Client: The target is a response regulator transcription factor from Larkinella soli, possibly just one domain of it: MTPYVLYIEDDLLQQRMCRNFLEKAGYSVQVAHTLRMADLLFCEQRPELILADLTLPDATGPEIVQSLRQRYDGQVPILVIADDLAPFRKDGTTTLADGSLEKPFTAAELTNRMQVLIEEVPQAMPVN

The starting minibinder is: KVRDFAPLIEFVKDFKGNTEDVVIYLYRMFKKASKEEREEMLKLLKKLPKIYEKFIEKYKKEN

In silico complex, binder last:
């Protein structure tokens, strides 16, 4: 089964580069430009990981992660990205997420981080 | 902490899309890189003369 990723990003250059990184690494990707669009896409098919930019036009960092957690029952790993993670470490956003990564990143930095999260969450999700 | 830029250079060699996107992305990385990382990036980019030329051109315009 091909891993499916929901990618939330409004910077078009970042979208094109990161989509290429993900697809070359064997991920199936859907892109949403806003949190609202991401919610619509998630309802249709559950992703194995959410890759979310913290600088979206329709929400703040904490709102983004809290909404995703609330909507998706905490079973999908959330990797957050931003040009500068410092304000999001200060306001607690990065603690709410499962991982974080500063933009711009290499393909290897992204895919290695994602593989760890995807492997860990499937092992942790089955709770008896 | 030292980033490994070799995977990025291999990506650039195989990238068939918009060269301008690649140059801008590389410039974003270069701007945030340490002195040692910038030296490594330049060494690797020189192996790709077309990209290197456009990258240097963008760097000069921005500085």
């Amino acid at each position: 089964m091909t891993p499916y990723v929901l990618y939330i990003e409004d910077d078009l250059l970042q979208q094109r580069m990161c989509r290429n990184f993900l697809e070359k690494a064997g991920y199936s990707v859907q892109v949403a430009h806003t949190l609202r669009m991401a919610d619509l896409l998630f309802c249709e098919q559950r992703p194995e990981l959410i890759l979310a930019d913290l600088t979206l036009p329709d929400a703040t960092g904490p709102e983004i992660v809290q909404s995703l957690r609330q909507r998706y029952d905490g079973q999908v790993p959330i990797l957050v990205i931003a040009d500068d993670l410092a304000p999001f470490r200060k306001d607690g956003t990065t603690t709410l997420a499962d991982g974080s990564l500063e933009k711009p990143f290499t393909a290897a930095e992204l895919t290695n981080r994602m593989q760890v999260l995807i492997e860990e969450v499937p092992q942790a999700m089955p709770v008896n | 902490k030292v980033r490994d830029f070799a995977p990025l250079i291999e990506f650039v060699k195989d990238f068939k899309g918009n060269t301008e996107d690649v140059v801008i992305y590389l410039y974003r990385m270069f701007k945030k890189a340490s002195k040692e990382e910038r030296e490594e990036m330049l060494k690797l980019l020189k192996k790709l003369p077309k990209i290197y030329e456009k990258f240097i051109e963008k760097y000069k315009k921005e500085n």

Consultant: Every structure and binding outcome here comes from computation, not from experimental measurement.

Client: What does p.Phe11Trp do to the binder?

Consultant: It is predicted to bind far worse than the starting design. Phe11, in helix 1, rests against the target's Met17 and Asn20, whereas the tryptophan mutant has no reliable placement on the target. The larger ring may not fit there.

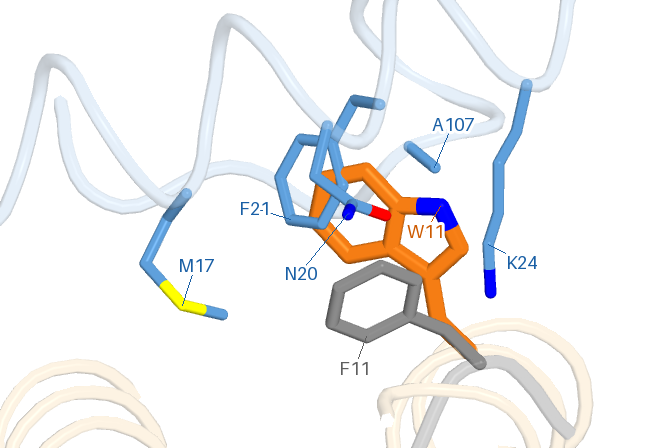
p.Phe11Trp overlaid on the parent's pose near target Met17, Asn20 and Phe21, with the old side chain gray, the new one orange and target residues blue. Dashes in these pictures mark polar contacts in a single prediction; a bond that most other predictions lack is treated as absent in the text.

Client: And p.Tyr25Met, in helix 2?

Consultant: This mutant is predicted to bind much worse. Tyr25 lies against the target's Met17 and Pro104 and hydrogen-bonds to the backbone of Phe105. Methionine is hydrophobic but has neither ring nor hydroxyl, which may explain why no dependable complex emerges.

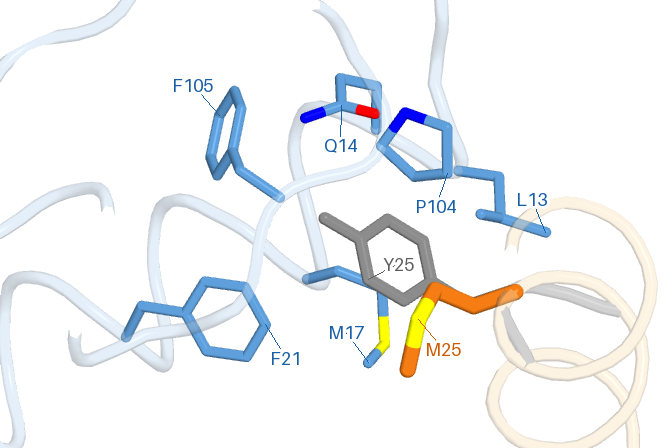
p.Tyr25Met overlaid on the parent's pose, with target Met17, Pro104 and Phe105.

Client: What about p.Asp4Ser + p.Ile24Val?

Consultant: The pair is predicted to bind worse, and its position on the target is uncertain. The binder's loop residue Asp4 only grazes target Thr106, and Ile24 in helix 2 makes no consistent contact, so the contacts don't explain the loss.

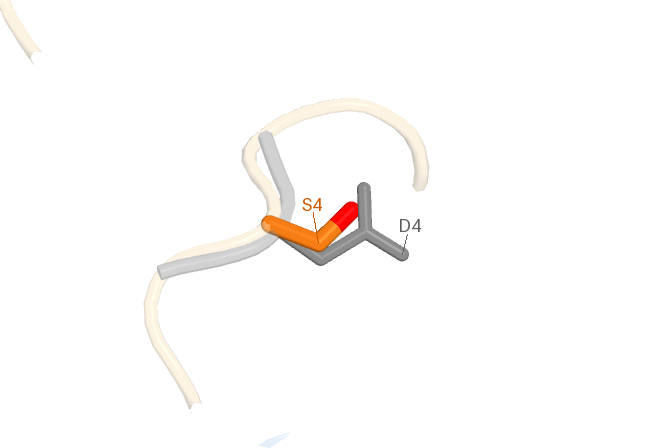
p.Asp4Ser overlaid on the parent's pose, with no target residue near enough to draw.

Client: How does p.Thr19Ser + p.Lys58Tyr fare?

Consultant: It is predicted to bind far worse, with no trustworthy pose. Neither Thr19 in helix 2 nor Lys58 in helix 4 steadily touches the target. An effect on the binder's own fold is possible, but that is conjecture.

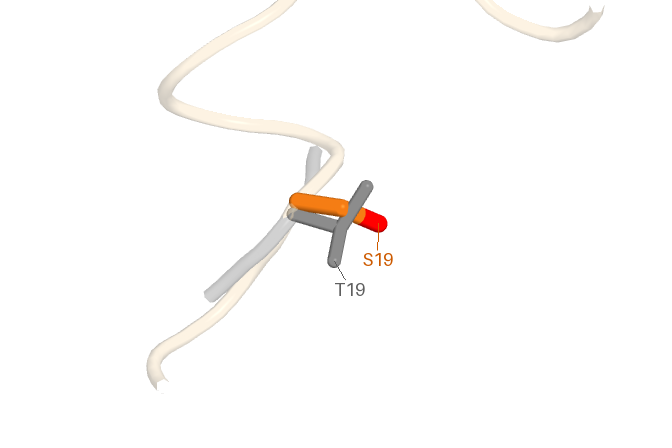
p.Thr19Ser overlaid on the parent's pose, with no target residue in range.

Client: Suppose the mutation is p.Phe11Tyr.

Consultant: Then the binder is predicted to bind much worse, and it cannot be placed with confidence. Tyrosine only adds a hydroxyl to the ring that meets target Met17 and Asn20. Taken with tryptophan, this suggests little room for anything larger than phenylalanine.

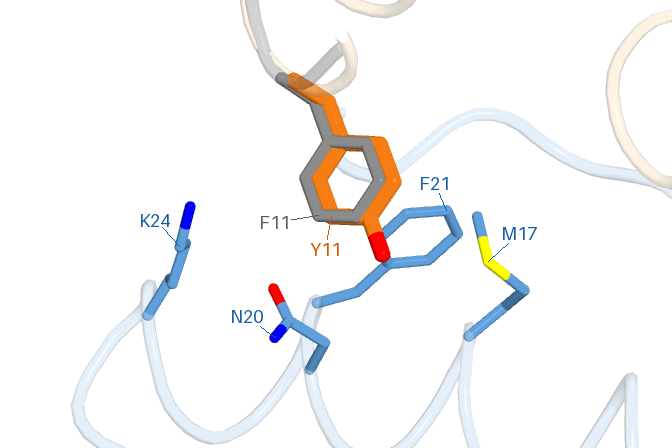
p.Phe11Tyr overlaid on the parent's pose beside target Met17, Asn20, Phe21 and Lys24.

Client: What happens with p.Phe11Asp + p.Phe15Tyr?

Consultant: This mutant is predicted to bind better and becomes the parent sequence, the best so far, on which further mutations are made. Asp11 leaves the target's Met17 and Asn20 for Phe21 and Ala107, hydrogen-bonding to the Ala107 backbone. Loop residue 15, previously without a steady contact, takes over Met17 and Asn20 as tyrosine. The binder's Asp14 gains a salt bridge to target Lys24, while its Arg28 loses touch with Pro104. One ring seems to stand in for another, though neither mutation can be credited alone.

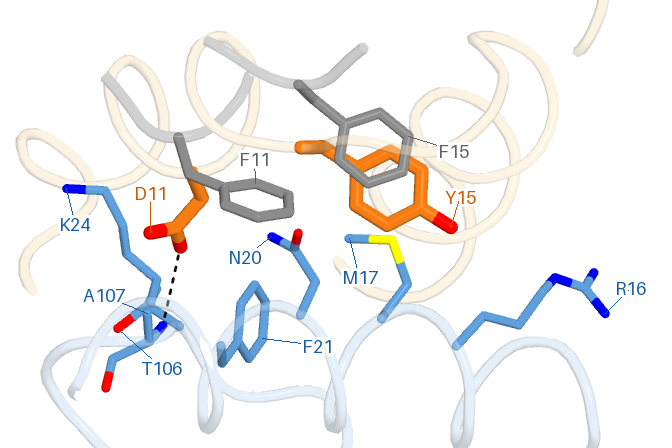
p.Phe11Asp + p.Phe15Tyr with target Met17, Asn20, Phe21, Lys24 and Ala107.

Client: And p.Val22Ile + p.Tyr25Leu on that parent sequence?

Consultant: It is predicted to bind far worse, and no convincing pose remains. In helix 2, Val22 only brushes target Met17, but Tyr25 contacts Leu13, Met17, Phe21 and Pro104 and bonds to the Phe105 backbone. Leucine cannot supply that hydrogen bond, making it the likelier cause, although Ile22 may contribute.

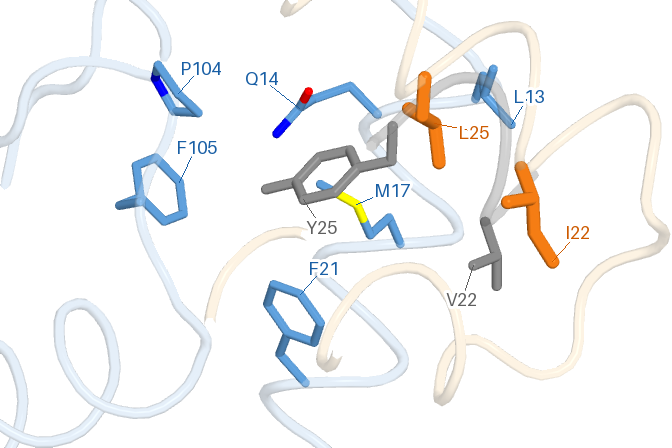
p.Val22Ile + p.Tyr25Leu near target Leu13, Met17, Phe21, Pro104 and Phe105.

Client: What comes of p.Asp11Phe + p.Lys47Glu?

Consultant: Together they are predicted to bind better, and both enter the parent sequence. The binder shifts, and the restored Phe11 trades aspartate's contacts with target Phe21 and Ala107 for Leu13, Arg16, Met17 and Asn20, whose aliphatic portions plausibly suit a ring. Binder Arg3 and Phe5 settle against Thr106, and Pro7 moves from Ala108 to Ala107. Arg3 loses a hydrogen bond to the Pro104 backbone, and Asp14 no longer rests on target Lys24. Position 47, in helix 3, has no steady contact before or after, so its share is unknown.

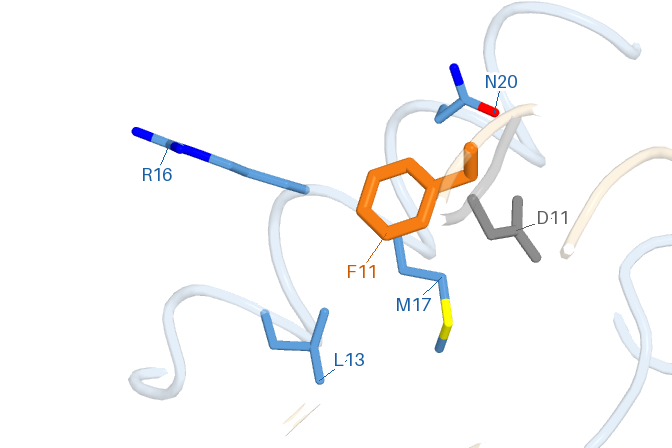
p.Asp11Phe, with the old binder overlaid on the new pose, beside target Leu13, Arg16, Met17 and Asn20.

Client: How about p.Arg3Lys?

Consultant: The lysine mutant is predicted to bind worse. Like arginine, it touches target Thr106 and forms a salt bridge with Glu109 from this loop, so the contacts offer no clear explanation. Arginine's broad guanidinium group may simply pair better with the carboxylate.

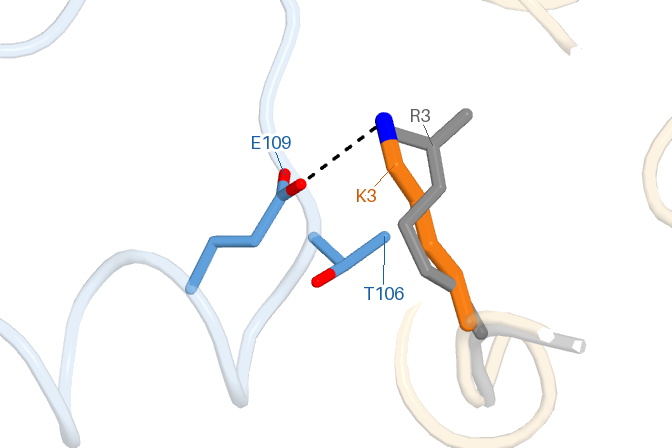
p.Arg3Lys next to target Thr106 and Glu109.

Client: What is the effect of p.Ile9Phe?

Consultant: With this mutation the binder is predicted to bind better, so the parent sequence now includes Phe9. Neither side chain at this helix 1 position consistently reaches the target, but binder Asp21 gains contact with target Leu13. The benefit is presumably indirect, perhaps through how the binder's helices fit together.

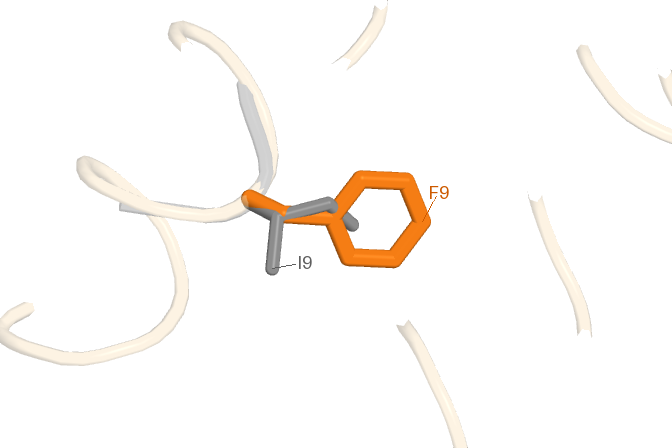
p.Ile9Phe, with no target residue close enough to show.

Client: And p.Asp21Ala + p.Ile24Lys?

Consultant: That pair is predicted to bind about as well as the parent sequence, which is kept. In helix 2, Ala21 touches target Leu13 just as aspartate does, and position 24 still has no regular contact. The Leu13 contact apparently needs no carboxylate.

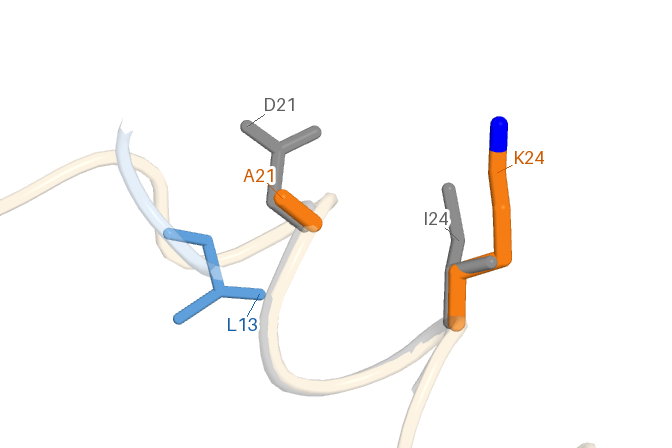
p.Asp21Ala + p.Ile24Lys with target Leu13.

Client: What does p.Pro7Phe + p.Glu10Tyr give?

Consultant: A mutant predicted to bind far worse, without a reliable pose. In helix 1, Pro7 sits against target Ala107, and Glu10 just skims target Lys24. Bulky rings could crowd this edge of the interface, but their separate effects are unknown.

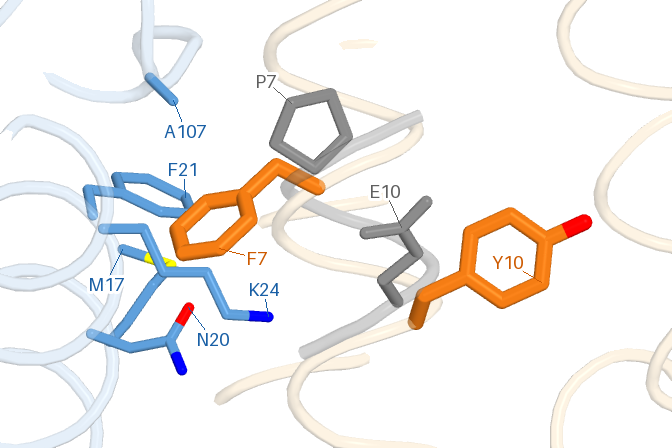
p.Pro7Phe + p.Glu10Tyr overlaid on the parent's pose near target Phe21, Lys24 and Ala107.

Client: Consider p.Glu10His + p.Tyr25His.

Consultant: It is predicted to bind much worse, and its placement is unresolved. Glu10 has little contact to lose, whereas Tyr25 covers target Met17 and Pro104 and bonds to the Phe105 backbone. Histidine is shorter and more polar, so it may do neither job, though His10 could also matter.

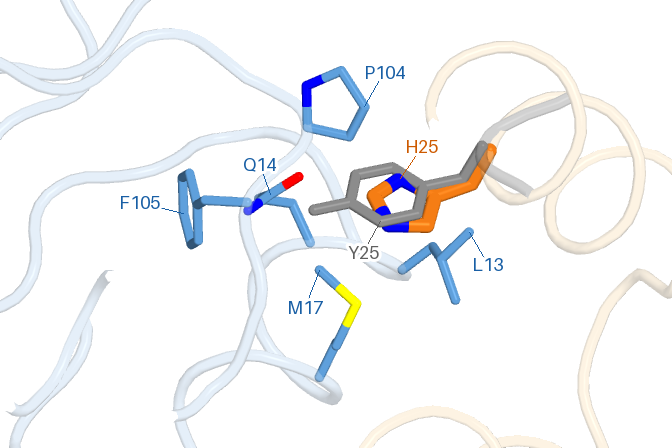
p.Tyr25His among target Leu13, Met17, Pro104 and Phe105.

Client: How does p.Glu10Ala + p.Tyr15Trp compare?

Consultant: Predicted binding is essentially unchanged, so the parent sequence stays. Ala10 gives up the faint contact with target Lys24. Trp15 keeps tyrosine's current partners, Leu13 and Arg16, and also reaches Leu12. This loop seems to have room for a larger ring, with no net gain for the pair.

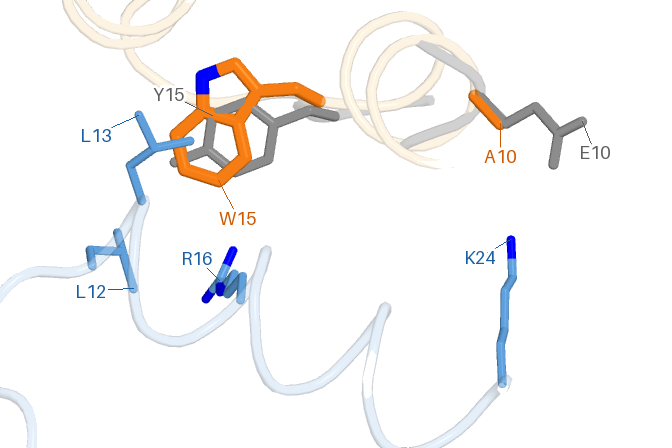
p.Glu10Ala + p.Tyr15Trp with target Leu12, Leu13, Arg16 and Lys24.

Client: What about p.Glu10Phe + p.Lys32Phe?

Consultant: This one is predicted to bind far worse, with no credible complex. Lys32, in helix 2, forms a salt bridge with target Glu102 and leans on Pro104, and phenylalanine cannot pair with that charge. Phe10 also replaces a glutamate that hardly reaches target Lys24, so the lost bridge may be only part of the cause.

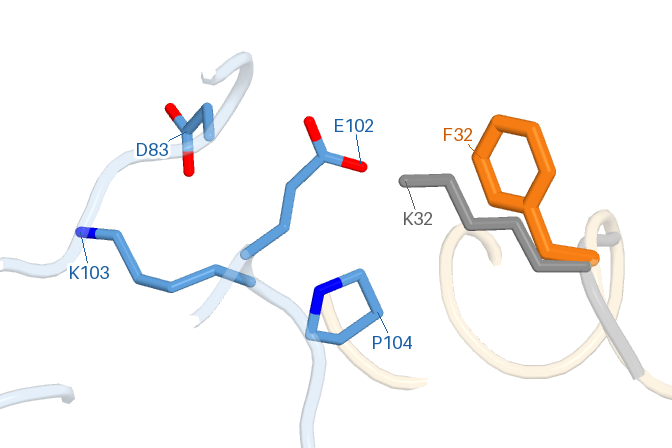
p.Lys32Phe overlaid on the parent's pose near target Asp83, Glu102, Lys103 and Pro104.

Client: And p.Val22Ala by itself?

Consultant: Alone, it is predicted to bind much worse. Val22 now rests on target Leu13, whereas alanine only grazes Met17, and the binder shifts. Its Arg3 and Phe5 leave Thr106, and Pro7 leaves Ala107. In exchange, Arg3 bonds to the Pro104 backbone, Leu8 meets Thr106 and Phe11 meets target Phe21, evidently without compensating. Valine's size and shape probably help seat the binder.

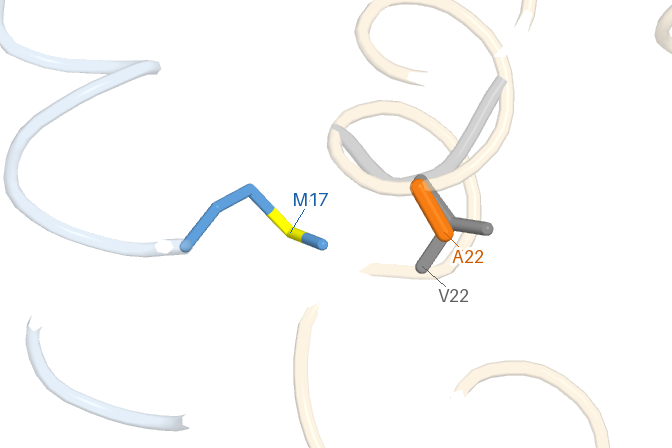
p.Val22Ala, with the old binder overlaid on the new pose, beside target Met17.

Client: What happens with p.Glu10Met + p.Asp21Glu?

Consultant: The combination is predicted to bind worse. Met10 loses the marginal contact with target Lys24. Where Asp21 touches target Leu13, the longer Glu21 brings its negative charge close to the target's Asp11. Repulsion is a reasonable inference, though the mutations are not separated.

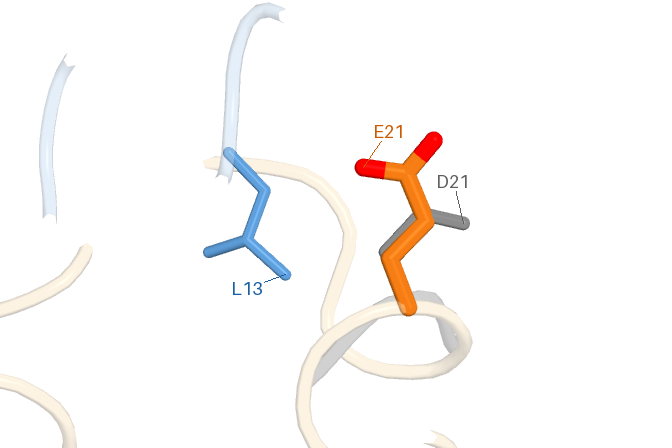
p.Asp21Glu beside target Leu13.

Client: How does p.Arg3Ser + p.Met29Phe turn out?

Consultant: It is predicted to bind far worse. Ser3 loses arginine's contact with target Thr106 and its salt bridge to Glu109. In helix 2, Phe29 keeps methionine's partners, Pro104 and Phe105, and adds Thr106. However, binder Asp21 and Val22 come away from Leu13, and Arg28 loses its hydrogen bond to the Lys103 backbone. The missing charge, a ring displacing the helix, or both could be responsible.

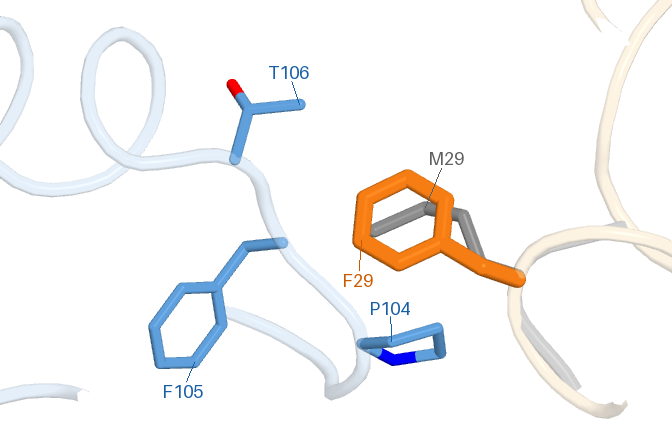
p.Met29Phe against target Pro104, Phe105 and Thr106.

Client: And p.Arg3His + p.Asp21Ser?

Consultant: This mutant is predicted to bind worse. His3 scarcely reaches target Glu109 and loses the salt bridge and the Thr106 contact, while Ser21 still touches Leu13. Binder Lys32 also exchanges its Glu102 salt bridge for a hydrogen bond to the Pro104 backbone. Weakened charge pairing is the likeliest explanation.

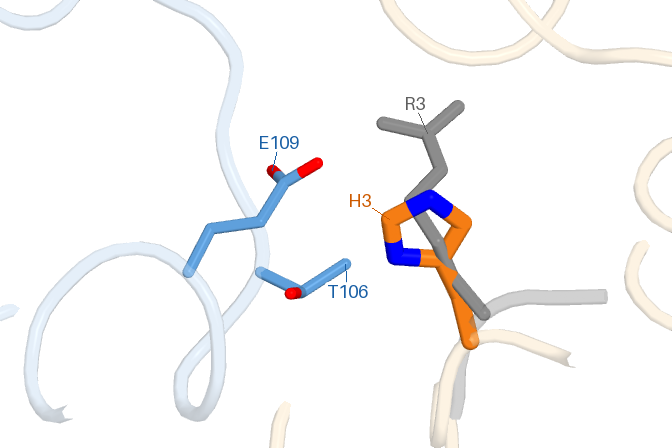
p.Arg3His near target Thr106 and Glu109.

Client: Which design is best overall?

Consultant: The parent sequence carrying p.Ile9Phe + p.Phe15Tyr + p.Lys47Glu relative to the start, with position 11 back to phenylalanine. It is predicted to bind far better than the starting design, and its modelled interface is confident.

Its sequence is: KVRDFAPLFEFVKDYKGNTEDVVIYLYRMFKKASKEEREEMLKLLKELPKIYEKFIEKYKKEN

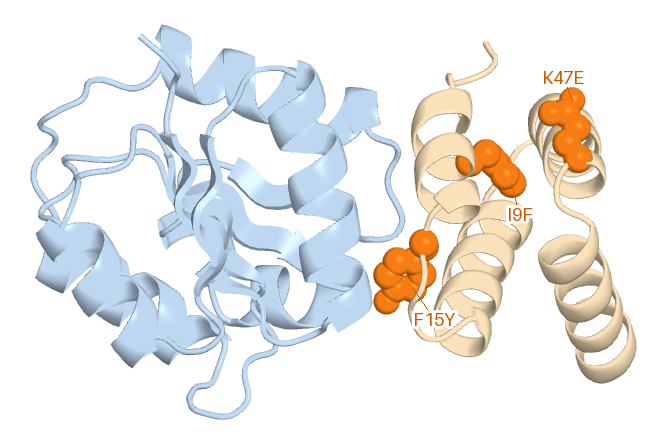
The final complex, with the target pale blue, the binder pale orange and side chains that differ from the start as orange spheres.

Client: So what does this target want from a binder?

Consultant: The predictions favor an aromatic and hydrophobic center flanked by positive charges. In the center, binder Tyr25 spans target Met17 and Pro104 and hydrogen-bonds to the Phe105 backbone. Phe11 covers Leu13, Arg16, Met17 and Asn20, with tyrosine or tryptophan at binder position 15 alongside. Val22 fits against target Leu13, Leu8 against Met17 and Phe21, and Met29 against Pro104 and Phe105, while Phe5 and Pro7 meet Thr106 and Ala107.

At the edges, binder Arg3 pairs with target Glu109, Arg28 with Asp83 and Lys32 with Glu102, although only Arg3 is probed alone, and there arginine is favored over lysine. Phenylalanine is favored at binder position 9 despite lacking steady target contact.

The predictions argue against replacing Tyr25, enlarging Phe11 or shrinking Val22. Less firmly, because the evidence comes from paired mutations, they disfavor rings at binder positions 7, 10, 29 and 32, and a glutamate at 21 that approaches the target's Asp11.